# Nanobody substitutions against a Cro/CI family regulator

The target is a bacterial transcriptional regulator of the Cro/CI family, possibly one domain of a larger protein.

Target sequence: MNEIVRSRLGELLSQRAISKGLGITPQAVNQWFSKSVIPPRFVLQLCELTGWKVIPHEIRPDLYPSTDDGLPETLRGTSHAEQSEV

Starting nanobody (VHH): QVQLVESGGGLVQAGGSLRLSCAASGRTGSILAVGWFRQAPGKEREFVAVVQMFIDSTDYAHSVKGRFTISRDNAKNTVYLQMNSLKPEDTAVYYCAVRLLGLGNGRYSYWGQGTQVTVSS

In silico complex, binder last:
Amino acid sequence: MNEIVRSRLGELLSQRAISKGLGITPQAVNQWFSKSVIPPRFVLQLCELTGWKVIPHEIRPDLYPSTDDGLPETLRGTSHAEQSEV
Amino acid sequence: QVQLVESGGGLVQAGGSLRLSCAASGRTGSILAVGWFRQAPGKEREFVAVVQMFIDSTDYAHSVKGRFTISRDNAKNTVYLQMNSLKPEDTAVYYCAVRLLGLGNGRYSYWGQGTQVTVSS
């Protein structure tokens, strides 16, 4: 992920909040930020923690080449506020 | 896996205030967001407010913005809806609901039983 996306992630979530939300060690989260690489299996959950304010395409465009890739169906094709699902 | 109990509904005069509570129990560590919804007789259920559990983010329906405030008390696993300047149009059954981490579908998976709010003129 690029530096702008890494900075936005850090503004939305502390590394401690990521560690708690994903059930992983703080050291592993710190390495993700140091390397600017999120492991594939955590990309969707991390985006979910941000309320989809950061999307899979922004984190791993190599895995999610389209802006809609990995998004829930309620968010595909539109900008979405997280409160519209029923 | 998650149980939700709403409380705090009742009858109130227009211009008055109520505070609704949504108490969560069970596997609450997986709760990503808590939302409030309402349904008046003969109407579709509508969104009222939401709070995210892992980021500092709240949002409101336009009809309640500035009058309602959603908040949380993580120690009690409880989310509140403070409703001020109530209008007769706010009369409805109010439901809390939760979104769970890991489902990835943007849907609310567990719903409370609802609590009646009646605003008289």

The starting site comprised helical target residues L12, G21 and E48 to T50, and loop residues L13, K53, E85 and V86. Numbering runs sequentially along each chain, without an antibody scheme, and all substitutions were in the binder. Every structure and outcome described here was computed, and none was measured in an assay.

## 1. Y108F

Y108F removed the hydroxyl from a CDR3 tyrosine that lay against target E85. The variant ranked about level with the starting design, which was retained. F108 kept the contact, although binder R99 lost its salt bridge to E85. The hydroxyl appeared to matter little.

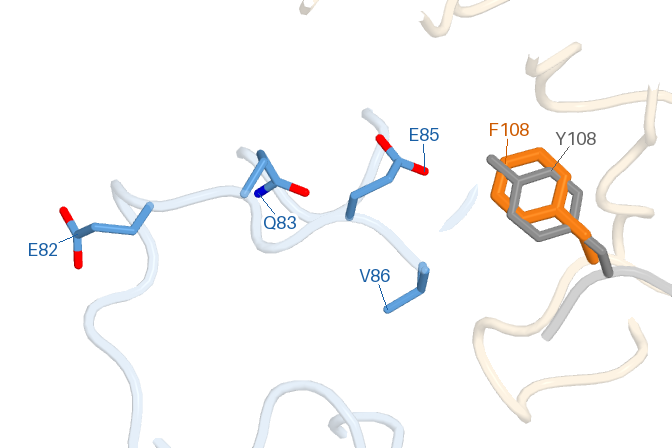
Y108F near target E85 and V86, with the old side chain in gray, the new one in orange and target residues in blue. Here and below, any dashes link polar atoms that lie close in one sampled model; the text counts only contacts that most of the models share.

## 2. R99E

R99E reversed the charge of the CDR3 arginine that formed a salt bridge with target E85. The substitution was predicted to weaken binding and was dropped. No reliable pose emerged, plausibly because the new carboxylate would repel E85.

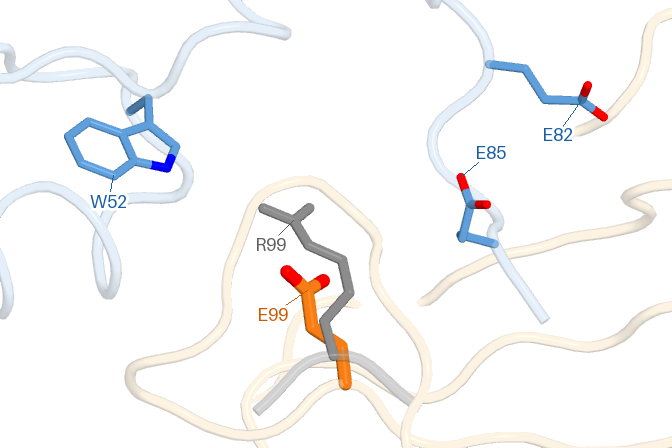
R99E with target W52, E82 and E85.

## 3. R107N

R107N replaced a CDR3 arginine that had no consistent contact with the target. The ranking was essentially unchanged, and the substitution was not kept. N107 also made no lasting contact, suggesting a position outside the interface.

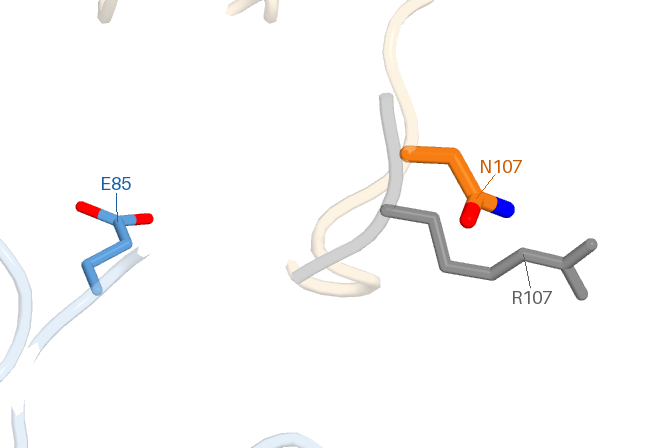
R107N with target E85.

## 4. L103P

L103 in CDR3, which only grazed target E48, became proline. This variant ranked worse than the starting design and could not be placed with confidence. Proline restricts the backbone and may have distorted the loop beside binder G102, whose backbone hydrogen-bonded to E48.

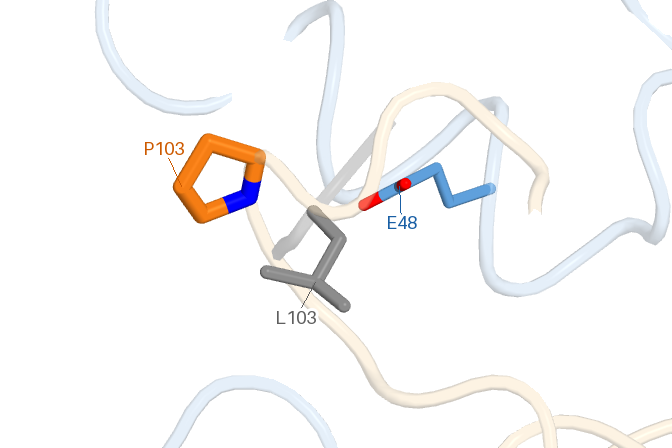
L103P with target E48.

## 5. L101R

L101R put a long, charged side chain in place of a CDR3 leucine resting on target E48 and L49. The result was a poorer predicted binder, with an uncertain pose. Despite the nearby glutamate, this position probably suited a compact, nonpolar group that could cover L49.

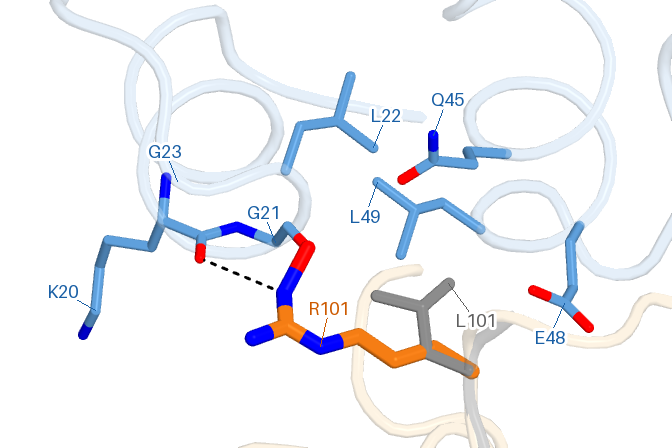
L101R with target G21, Q45, E48 and L49.

## 6. I55W

I55W enlarged a CDR2 residue nestled among target L12, L13, T50 and K53. It was inferior by the score, and the model settled on no dependable binding mode. The indole was probably too large for the largely nonpolar space that isoleucine occupied.

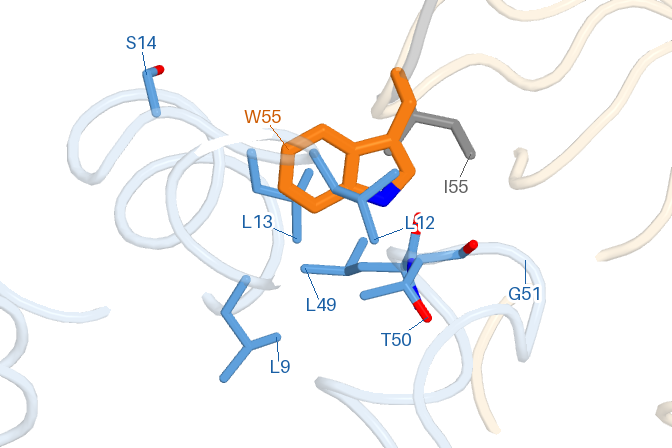
I55W, laid onto the earlier design's pose, with target L12, L13 and T50.

## 7. S57R

S57 in CDR2, in marginal contact with target K53, was changed to arginine. Predicted binding weakened, and the complex lacked a trustworthy pose. Placing a full positive charge beside the lysine may have been unfavorable.

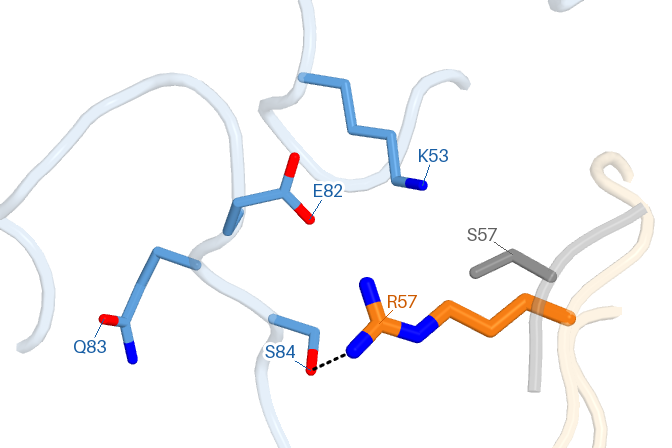
S57R with target K53 and E82.

## 8. G104A

G104A added a methyl group to a CDR3 glycine that brushed target E48 and P72. The variant ranked about the same as the starting design and was set aside. The A104 backbone hydrogen-bonded to E48 and binder L101 reached target G21, but binder R99 lost its salt bridge and Y108 its packing with target E85. These gains and losses may have cancelled.

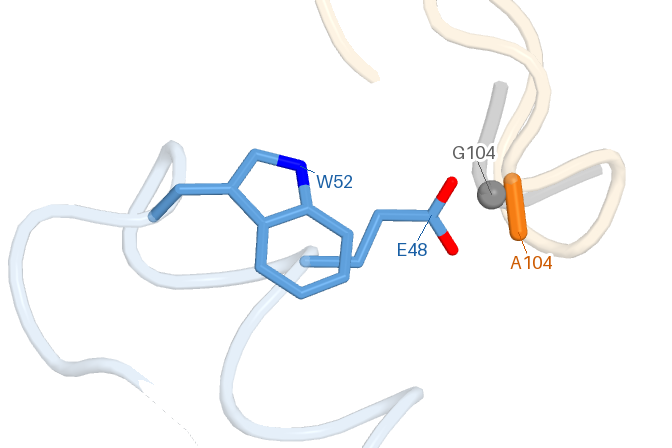
G104A with target E48 and W52.

## 9. S57H

S57H placed an imidazole at the CDR2 serine bordering target K53. Predicted binding hardly changed, so the starting design remained the best design so far. H57 leaned on K53, while the R99 salt bridge and Y108 packing with target E85 disappeared. Being mostly uncharged, histidine was perhaps easier than arginine to accommodate beside a lysine.

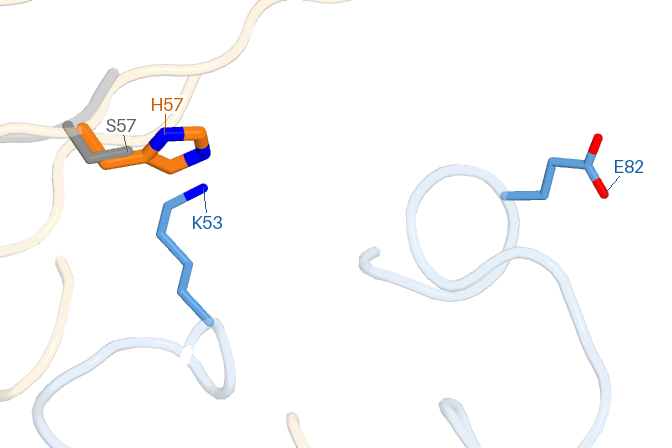
S57H with target K53 and E82.

## 10. R99Y and L100P

R99Y removed the CDR3 salt bridge to target E85, and L100P replaced a leucine that lightly touched target E48. Together they ranked worse, leaving the pose unresolved. Loss of the charge pair, a bulky ring or a constrained backbone could each have contributed.

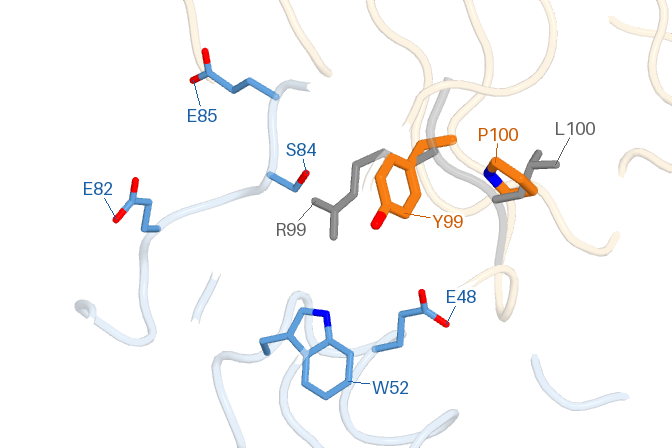
R99Y and L100P with target E48, W52 and E85.

## 11. F54I and L103A

F54I replaced the CDR2 ring lying on target G21 and L49, while L103A shortened the CDR3 leucine at the edge of target E48. The pair gave a poorer predicted binder that could not be positioned reliably. Lost aromatic packing was a plausible cause, but neither substitution was tested alone.

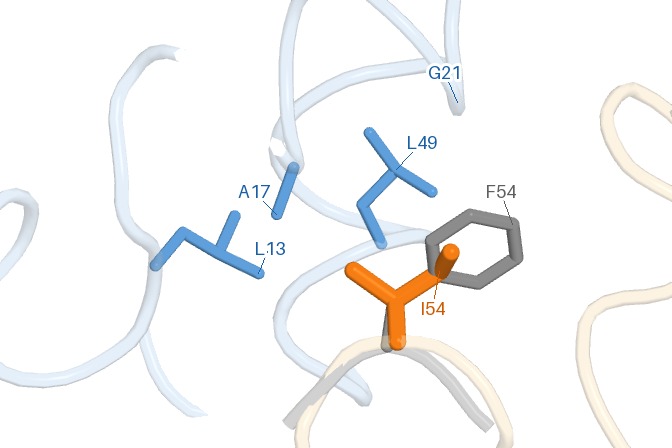
F54I with target A17, G21 and L49.

## 12. Q52N and G106L

Q52N shortened a CDR2 glutamine that skimmed target G51, and G106L added a side chain where CDR3 passed lightly over target P72 and E85. This variant ranked better and became the best design so far.

The pose shifted. N52 hydrogen-bonded to the backbone of target L49, whereas L106 made only slight contact with target T74. Binder R99 gained a hydrogen bond to the backbone of target V86, and Y108 left E85. The shorter amide may have suited the distance to the target backbone, although credit could not be divided between the substitutions.

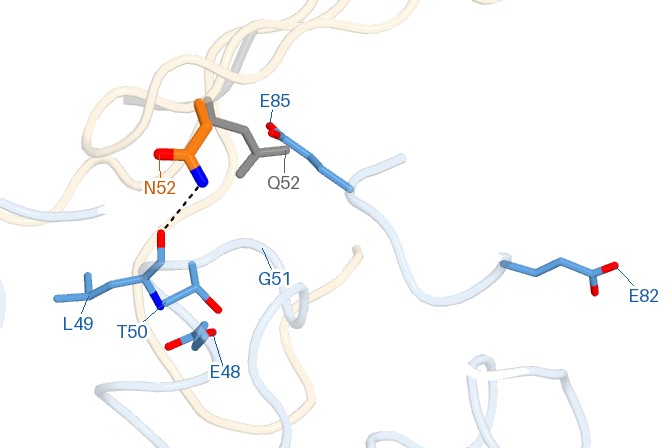
Q52N with target L49, T50 and G51.

## 13. F54W and I55Y

F54W and I55Y enlarged adjacent CDR2 residues, the first now covering target A17, G21 and L49, the second contacting target L12, L13, T50 and K53. The variant was far inferior by the score to the best design so far, and no credible pose was found. Crowding seemed likely, consistent with I55W, but the two effects were not separated.

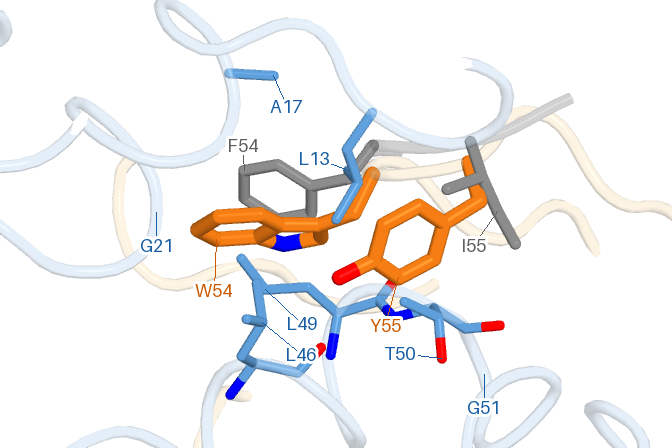
F54W and I55Y, laid onto the earlier design's pose, with target L13, A17, G21, L49 and T50.

## 14. F54H

F54H put a smaller, polar ring in place of the phenylalanine covering target A17, G21 and L49. On its own, this was predicted to weaken binding greatly, and the pose became uncertain. The patch offered no polar side chain to pair with histidine and probably favored a hydrophobic ring.

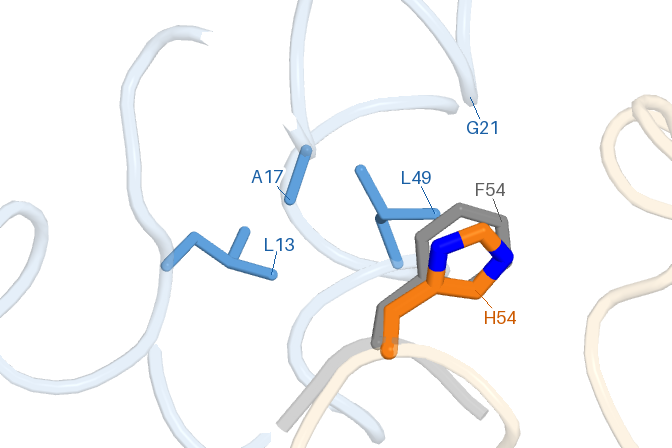
F54H with target A17, G21 and L49.

## 15. L32P and R99Q

L32P altered a CDR1 leucine set against target E48 and L49, while R99Q neutralized the arginine bonded to target E85 and the V86 backbone. The variant ranked on a par with the best design so far and was not adopted.

P32 retained only faint contact, and Q99 had no persistent partner. However, binder L101 met target Q45, the G104 backbone hydrogen-bonded to target E48, and L106 settled on target P72. These CDR3 gains may have offset the losses. The salt bridge was apparently dispensable in this setting.

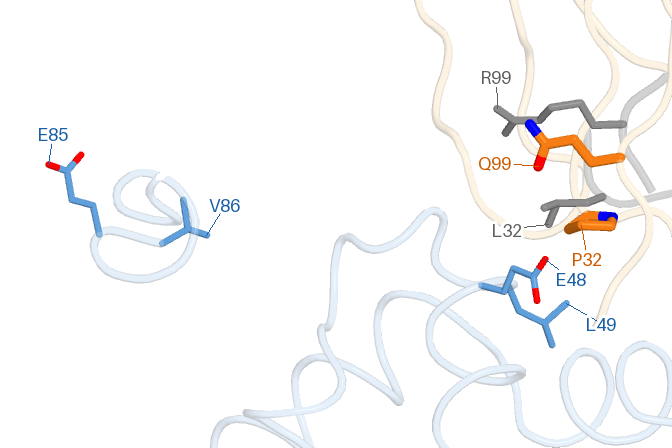
L32P and R99Q with target E48, L49, E85 and V86.

## 16. G104L

G104L introduced leucine at a CDR3 glycine that had no stable target contact in the best design so far. The variant ranked far better and was carried forward.

L104 packed against target L44, E48 and W52, and its backbone hydrogen-bonded to E48. Binder L106 also gained contact with target L75. Alanine had made the same kind of hydrogen bond without benefit, albeit in the starting design, so the gain probably came from leucine reaching the nonpolar surface of L44 and W52.

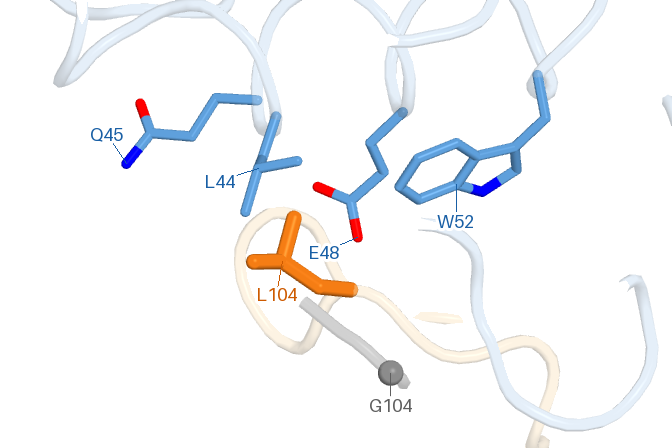
G104L with target L44, Q45, E48 and W52.

## 17. L106I

L106I swapped the CDR3 leucine contacting target L75 and E85 for its isomer. This was a far poorer predicted binder, and leucine was retained. I106 rested on target T74 instead, and binder L104 lost target L44. Branching closer to the backbone may have displaced the loop, disturbing both positions.

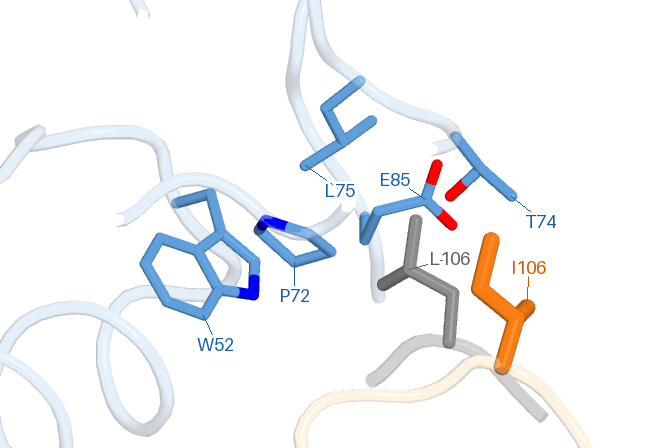
L106I with target T74, L75 and E85.

## 18. L101Y and L106F

L101Y and L106F put aromatic rings at two CDR3 leucines, the first touching target L49 and the second target L75 and E85. The combination ranked far worse and was discarded.

In a shifted pose, Y101 contacted target G21, E48 and L49 and hydrogen-bonded to the G21 backbone. F106 lay against target W52, P72, L75 and Q83, and the binder L103 backbone bonded to E48. Meanwhile, binder V50, N52 and R99 lost their contacts with target V86. One or both rings may have pushed the binder out of position, at a cost the added contacts did not repay.

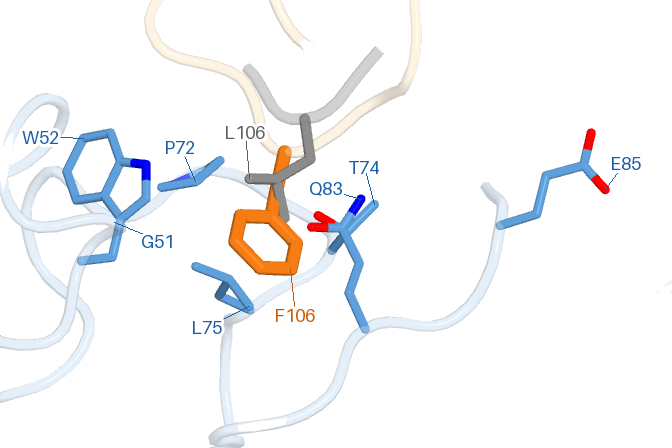
L106F with target W52, P72, L75 and Q83.

## 19. L101V

L101V shortened the CDR3 leucine lying on target L49. The substitution was predicted to strengthen binding and was kept. V101 preserved the L49 contact, and binder F54 regained contact with target A17. A smaller nonpolar side chain may have let CDR2 sit closer, consistent with the poorer results of variants carrying arginine or tyrosine here.

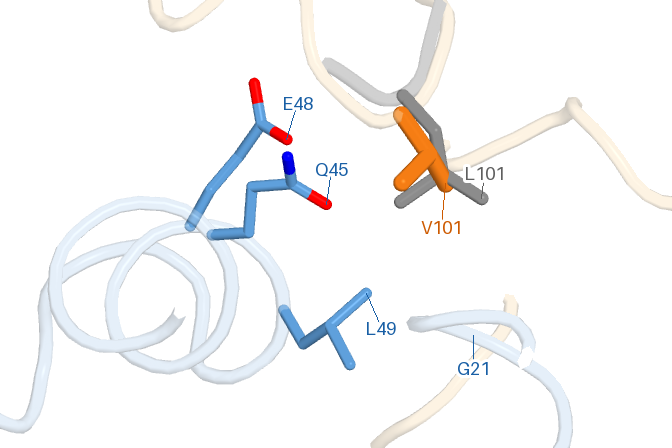
L101V with target G21, Q45, E48 and L49.

## Final design and target preferences

The best design overall carried Q52N, L101V, G104L and G106L. It ranked far better than the starting design, and its interface was predicted with confidence.

Final sequence: QVQLVESGGGLVQAGGSLRLSCAASGRTGSILAVGWFRQAPGKEREFVAVVNMFIDSTDYAHSVKGRFTISRDNAKNTVYLQMNSLKPEDTAVYYCAVRLVGLLNLRYSYWGQGTQVTVSS

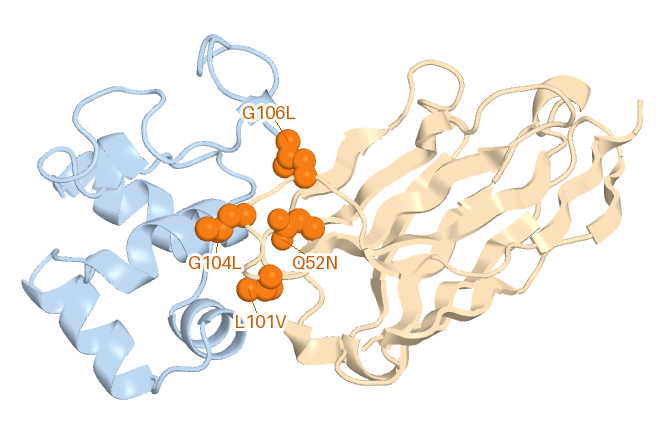
The final complex, with the target in pale blue, the binder in pale orange and side chains differing from the start as orange spheres.

The predictions favored closely fitted nonpolar side chains around target E48 and L49. In CDR3, this meant leucine at 104 against target L44, Q45, E48 and W52, leucine at 106 against target L75 and E85, and compact valine at 101 on target L49. In CDR2, they favored keeping F54 over target A17, G21 and L49, and I55 among target L12, L13, T50 and K53.

Hydrogen bonds in the final model all involved backbone atoms. The binder backbone at G102 and L104 engaged target E48, while N52 and R99 reached the target backbone at L49 and V86, respectively. Binder L32 also covered target E48 and L49, and V50, N52 and D59 surrounded target V86. The tested substitutions at binder 107 and 108 made little difference.

On the binder, the predictions argued against histidine at 54, large aromatics at 55, arginine at 57 or 101, glutamate at 99, proline at 103 and isoleucine at 106. Paired aromatics at 101 and 106 were also disfavored, suggesting that side-chain shape and a preserved pose mattered more than extra contacts.